Scientist: The target is an ABM domain-containing protein from Bacteroidota, possibly just one domain of it. Its sequence is: MSFLSTIRLHASVSIKPENWDKFQQMVSKVKNIVASEEPGNVLTHETYYHENSFDCLIVEAYANENAFLEHLKKIQPLMNQYTINWNVNRMELCGLLSAETVSILKESVKEGEFIFYDKIF

The starting minibinder is: MTDKELEAIFLQGNEEANQAETLEEKIEVFEKFIQILEDAGGDTRFTRRLVFDSKIFKVMVKAQQ

Modelled complex:
């Protein structure tokens, strides 16, 4: 049975002031990559900041696990360019995902909080 | 540890990873070098990203079989 299950990811991140301009460049480039992805794969990809702080909330949604994995593949070169410029404090991952994918995401948040939420319905 | 010594560690890791015969072996090399970098007080974030990317690729390949 095919589960029509949106994948959601919320990431709380802290950006050092000296990296703020680079972070904004990364956010802008991610939007361009998302625009090139298969229509309907990325449902939401938005970044919000708290005024007078360098704390951000990244809100993502994908049509299914394959859409999520394809996105992760597409952003690899960009993320490799920016990986040292920010830290994840908390990641919430939601939806129907393989145990392998959940484990990989959990490992990527070594010093922050990671929470996986399965779908009730 | 000096910047030159840390650069040598990164170069050795890349060389060993390029010689790996399987994706699993490549991931094991990167994981080994994460530990070497931690022990040396070096920054592990880039190498951890390489492990992440490799594991995602592994999952995608399996899903297509």
């Amino acid at each position: 049975m095919s589960f029509l299950s949106t994948i959601r990811l919320h990431a709380s991140v802290s950006i050092k002031p000296e990296n703020w301009d680079k972070f904004q460049q990364m956010v802008s480039k991610v939007k361009n990559i998302v625009a090139s992805e298969e229509p309907g794969n990325v449902l939401t990809h938005e970044t919000y900041y708290h005024e007078n702080s360098f704390d951000c909330l990244i809100v993502e949604a994908y049509a299914n696990e394959n859409a999520f994995l394809e996105h992760l593949k597409k952003i690899q070169p960009l993320m490799n360019q920016y990986t040292i410029n920010w830290n994840v404090n908390r990641m919430e991952l939601c939806g129907l995902l393989s145990a392998e994918t959940v484990s990989i995401l959990k490992e990527s948040v070594k010093e922050g909080e990671f929470i996986f939420y399965d779908k009730i319905f | 540890m000096t910047d030159k010594e840390l650069e040598a560690i990164f170069l050795q890791g890349n060389e060993e990873a390029n010689q790996a015969e399987t994706l699993e072996e490549k991931i094991e090399v990167f994981e080994k070098f994460i530990q070497i970098l931690e022990d040396a007080g070096g920054d592990t974030r880039f190498t951890r990203r390489l492990v992440f990317d490799s594991k995602i690729f592994k999952v995608m390949v399996k899903a297509q079989q």

Where does it sit?

Colleague: Its third helix lies against helices and loops of the target, where hydrophobic L69, L72, I104 and L105 sit among polar and charged residues. All structures and outcomes here are computed, with nothing measured experimentally.

Scientist: Hypothetically, would F to D at position 46 and R to K at position 48 make this binder worse or better?

Colleague: Far worse, by prediction, with no reliable pose. Binder F46 only grazes target N80, and binder R48 lies against the similarly charged target K110. Lysine keeps that charge, while aspartate replaces a hydrophobic ring. These contacts don't explain so large a drop.

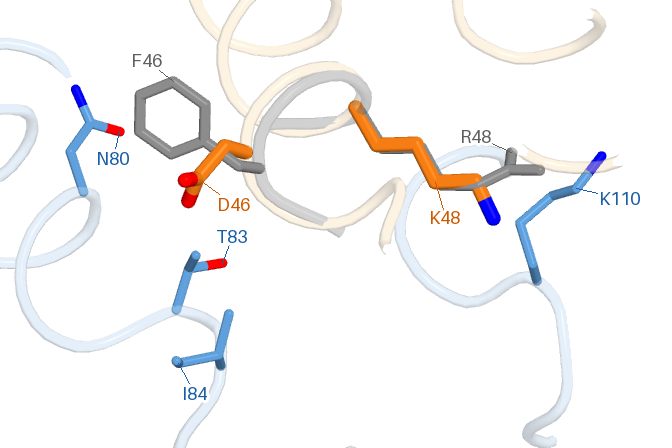
F to D at position 46 and R to K at position 48, laid onto the earlier pose near target N80 and K110, with old side chains gray, new ones orange and target residues blue. Here and below, any dashes link polar atoms that lie close in one sampled model; the discussion ignores those that don't recur across predictions.

Scientist: Are R to L at position 49 and K to M at position 55 expected to increase affinity?

Colleague: No; a large decrease is expected, and the placement becomes uncertain. Binder R49 rests on target M79, while binder K55 touches target I104 and forms a salt bridge with E107. Neutral methionine cannot keep that bridge, which may contribute.

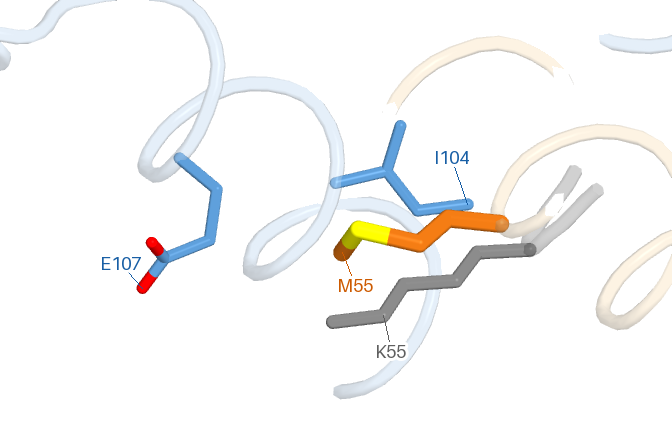
K to M at position 55, with target I104 and E107.

Scientist: Tell me what I to T at position 56 and V to L at position 59 do to predicted affinity.

Colleague: They lower it sharply, leaving no dependable pose. Binder I56 nestles against target L69, L72 and I104, and binder V59 meets L69 and E100. Threonine brings a hydroxyl to a greasy patch, and leucine adds bulk next door; either could hurt.

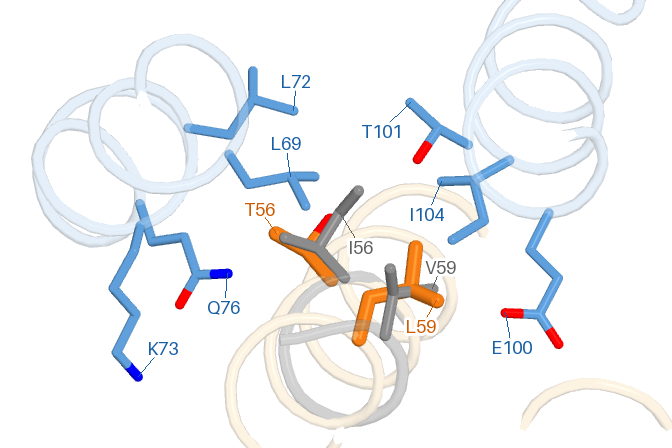
I to T at position 56 and V to L at position 59, with target L69, L72, E100 and I104.

Scientist: Would I to A at position 56 and V to I at position 59 make it worse or better?

Colleague: Far worse in the model, again without a trustworthy pose. Alanine is nonpolar but probably too short to cover target L69, L72 and I104. The extra carbon at binder position 59 may also matter.

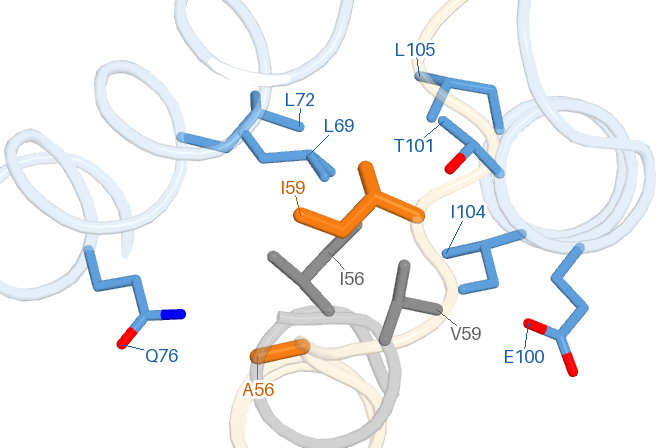
I to A at position 56 and V to I at position 59, laid onto the earlier pose near target L69, L72 and I104.

Scientist: Should we expect higher affinity from K to Y at position 55 and I to T at position 56?

Colleague: No; a decrease is expected. Binder Y55 touches target S103 and I104 but loses the E107 salt bridge, and binder T56 keeps only L72. Binder F52 also leaves target L105. New contacts from the binder's first helix to target N80 and T83 apparently don't compensate.

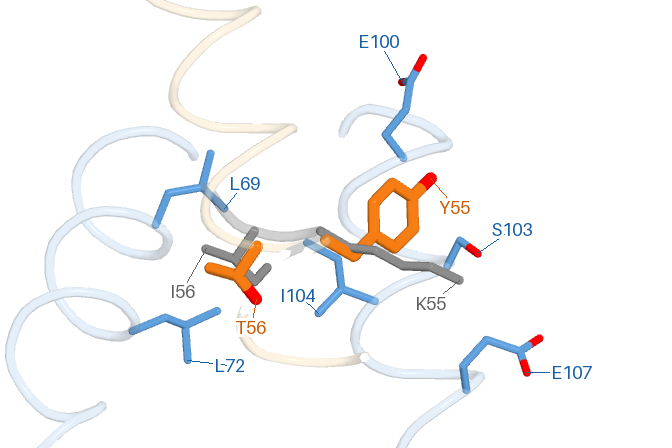
K to Y at position 55 and I to T at position 56, with target L72, S103, I104 and E107.

Scientist: What do F to G at position 46 and F to W at position 52 do to predicted affinity?

Colleague: They lower it greatly, and no convincing pose emerges. Binder F52 fits against target L72, I104, L105 and S108, where tryptophan may be too large. Glycine at position 46 could also loosen the binder's helix.

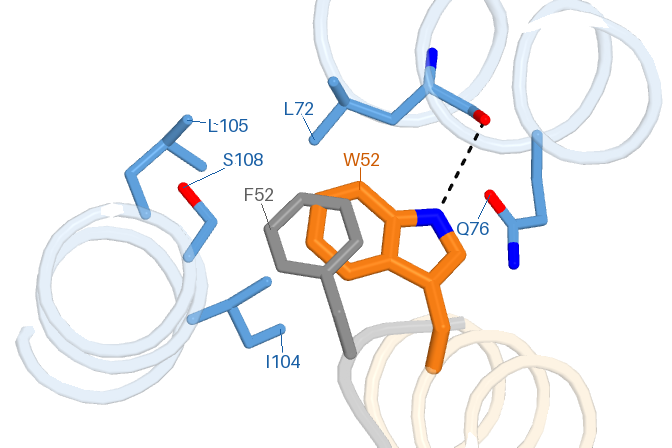
F to W at position 52, with target L72, I104, L105 and S108.

Scientist: Hypothetically, would F to L at position 10 and A to K at position 63 make it worse or better?

Colleague: Better, by prediction, so this design becomes the running best and both edits carry forward. Binder position 10 has no stable target contact either way, nor does A63. The longer K63 forms a salt bridge with target E65 and lies against L69. That suggests lysine helps, though it is not tested alone.

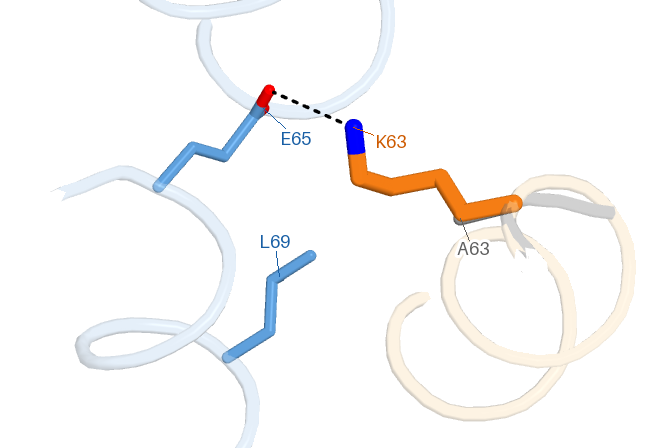
A to K at position 63, with target E65 and L69.

Scientist: Are E to D at position 38 and V to T at position 59 expected to increase affinity?

Colleague: No; it is expected to fall below that of the running best. Binder position 38 keeps its salt bridge with target K110. Binder V59 rests on target L69, whereas T59 only brushes it and nearby residues. Threonine has valine's shape, so its polarity may be the trouble.

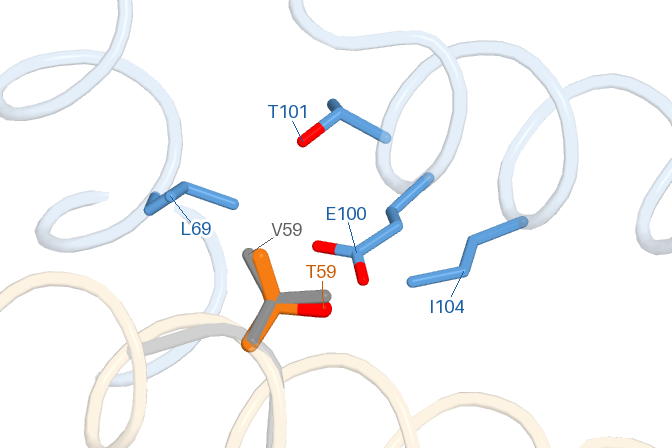
V to T at position 59, with target L69, E100, T101 and I104.

Scientist: Tell me what D to G at position 53 and M to V at position 60 do to predicted affinity.

Colleague: They lower it steeply, with no settled pose. Binder D53 touches target Q76 with a backbone hydrogen bond, and binder M60 spans target L69, E70 and K73. Glycine may weaken the helix, and valine lacks methionine's reach.

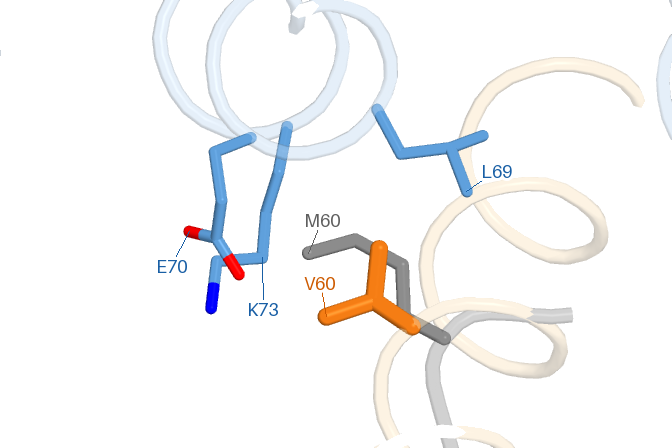
M to V at position 60, with target L69, E70 and K73.

Scientist: Would F to Y at position 52 and I to T at position 56 make it worse or better?

Colleague: Far worse, the model predicts, and it cannot place the binder reliably. Both binder residues cover target L72 and I104. Each edit brings a hydroxyl to that hydrophobic surface, where burying it is probably costly.

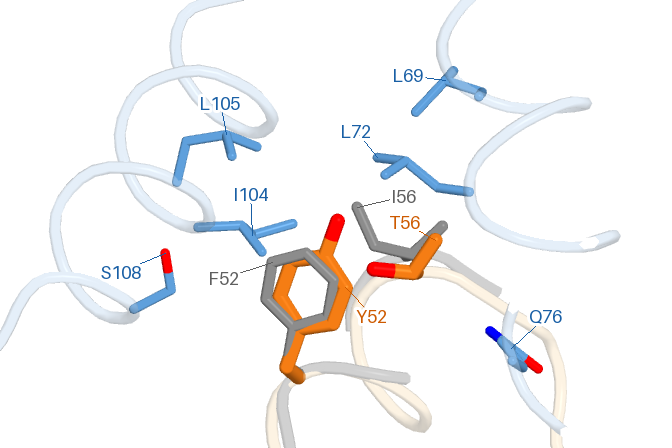
F to Y at position 52 and I to T at position 56, laid onto the earlier pose near target L69, L72, I104 and L105.

Scientist: Is an increase in affinity expected from M to Y at position 60 and K to W at position 63?

Colleague: No; a decrease is expected. Binder Y60 keeps methionine's partners, and W63 lies on target E65, N66 and L69. Binder F57 and Q64 gain contacts too. But tryptophan cannot form the E65 salt bridge, a plausible reason for the loss.

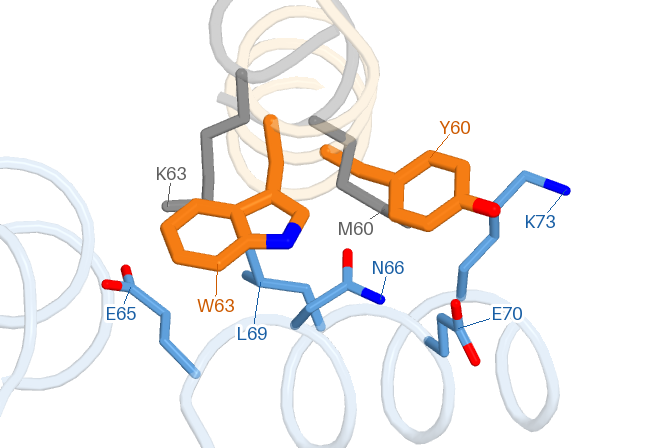
M to Y at position 60 and K to W at position 63, with target E65, N66, L69, E70 and K73.

Scientist: What do R to M at position 49 and V to I at position 59 do to predicted affinity?

Colleague: They lower it a great deal, leaving the pose unresolved. Binder R49, beside target M79, loses its charge and hydrogen bond donors. Isoleucine may crowd target L69 where binder V59 fits. Both positions have changed only alongside other edits, so neither can be singled out.

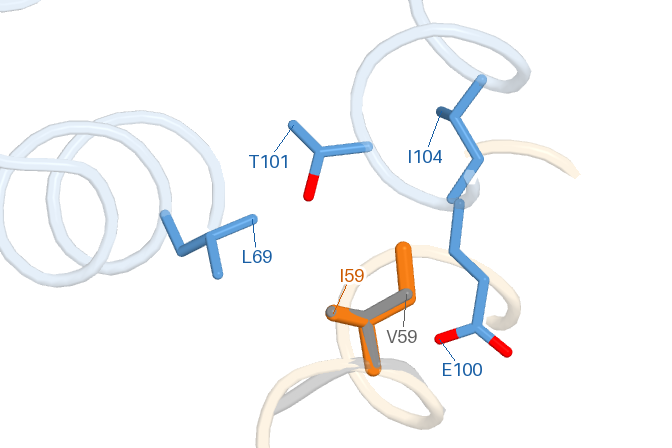
V to I at position 59, with target L69, E100, T101 and I104.

Scientist: Hypothetically, would R to Q at position 45 and D to W at position 53 make it worse or better?

Colleague: Far better, by prediction, making this design the running best with both edits kept. Binder D53 meets only target Q76, while W53 spreads over L72, Q76 and M79 and hydrogen bonds to N80. A broad ring with an NH group seems suited to that mixed surface. At binder position 45, arginine's hydrogen bond to the target I84 backbone gives way to glutamine resting on N85.

The pose also shifts: binder E7 and L11 reach target T83 and Q81, respectively, while binder R49 stops resting on target M79 and binder F52 leaves target L72. The gain belongs to the pair.

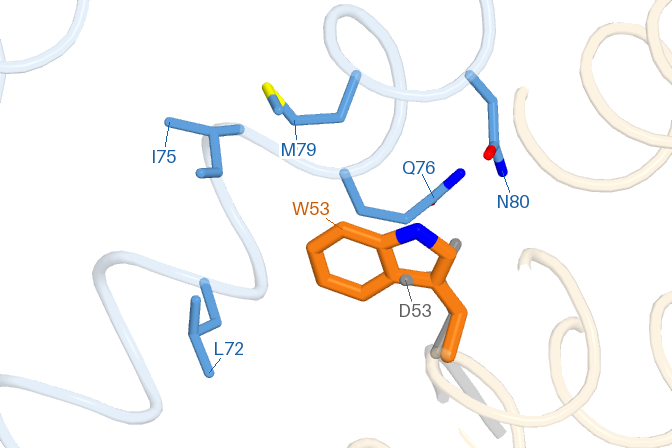
D to W at position 53, with target L72, Q76, M79 and N80.

Scientist: Are L to S at position 10 and W to N at position 53 expected to increase affinity?

Colleague: No; a large drop from the running best is expected. Binder N53 keeps target Q76 and the N80 hydrogen bond but loses L72 and M79, suggesting the bond alone is not enough. Binder L10 grazes target N80 and T83, while S10 makes no lasting contact. The pose shifts, and binder E7 and L11 lose their hold.

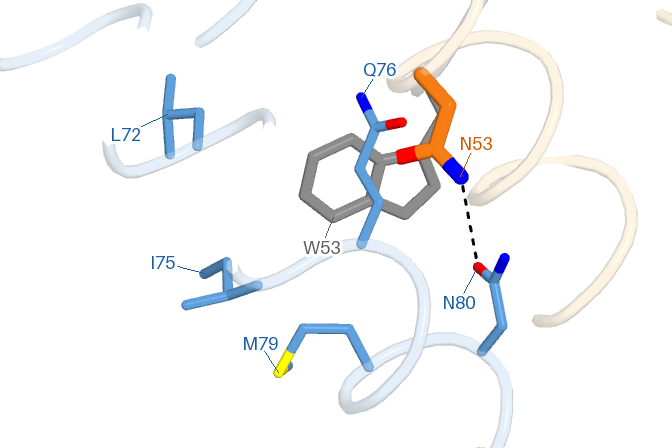
W to N at position 53, with target L72, Q76, M79 and N80.

Scientist: Tell me what W to T at position 53 and K to T at position 63 do to predicted affinity.

Colleague: They lower it. Binder T53 likewise keeps target Q76 and N80 but misses L72 and M79. Binder T63 loses the E65 salt bridge and the L69 contact, and binder R49 loses a hydrogen bond to the target I84 backbone. Threonine seems too short at both positions.

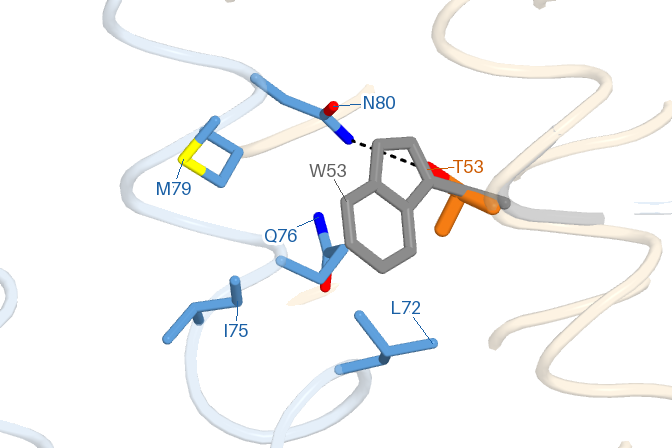
W to T at position 53, with target L72, Q76, M79 and N80.

Scientist: Would L to Y at position 10 and F to L at position 57 make it worse or better?

Colleague: Worse, by prediction. Binder Y10 hydrogen bonds to target N80 and lies against N80 and T83, which leucine only skims. But binder F57 covers target K73 and Q76, while L57 scarcely reaches K73. Binder L11 and N14 also lose contacts, and the new hydrogen bonds apparently don't make up for these losses.

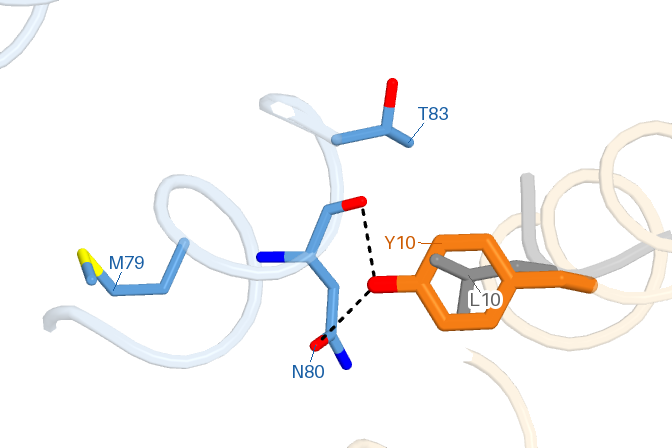
L to Y at position 10, with target M79, N80 and T83.

Scientist: Which design comes out best overall?

Colleague: The one with F to L at position 10, R to Q at position 45, D to W at position 53 and A to K at position 63. It is predicted to bind far better than the start, with a confidently modelled interface. Its sequence is: MTDKELEAILLQGNEEANQAETLEEKIEVFEKFIQILEDAGGDTQFTRRLVFWSKIFKVMVKKQQ

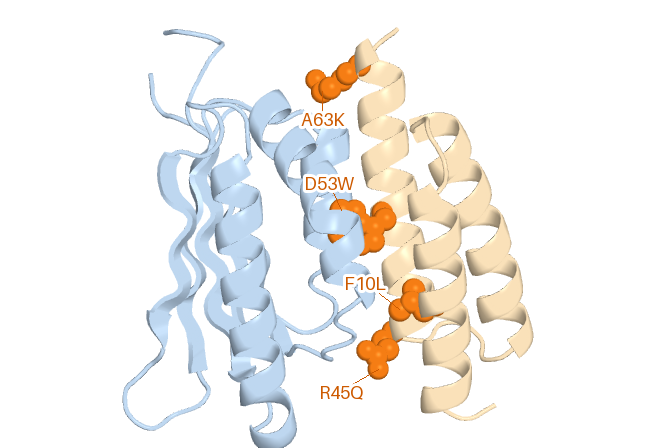
The final complex, with the target pale blue, the binder pale orange and the side chains that differ from the start as orange spheres.

Scientist: So what does this target want from a binder?

Colleague: The predictions favor a hydrophobic center, with binder F52, I56 and M60 along target L69, L72, I104 and L105, and a small nonpolar V59 beside them. They favor a large ring at binder position 53, tryptophan covering target L72 and M79 while hydrogen bonding to N80, and F57 over target K73 and Q76.

At the edges, they favor binder K55 and K63 opposite target E107 and E65, and binder R49 donating hydrogen bonds to the backbone of target M79, Y82 and I84.

They disfavor hydroxyls at binder positions 52, 56 and 59, extra bulk at 52 or 59, short side chains at 53, 56 or 60, glycine in the third helix, and neutral replacements at 49, 55 or 63. Since every edit comes paired with another, each preference remains an inference.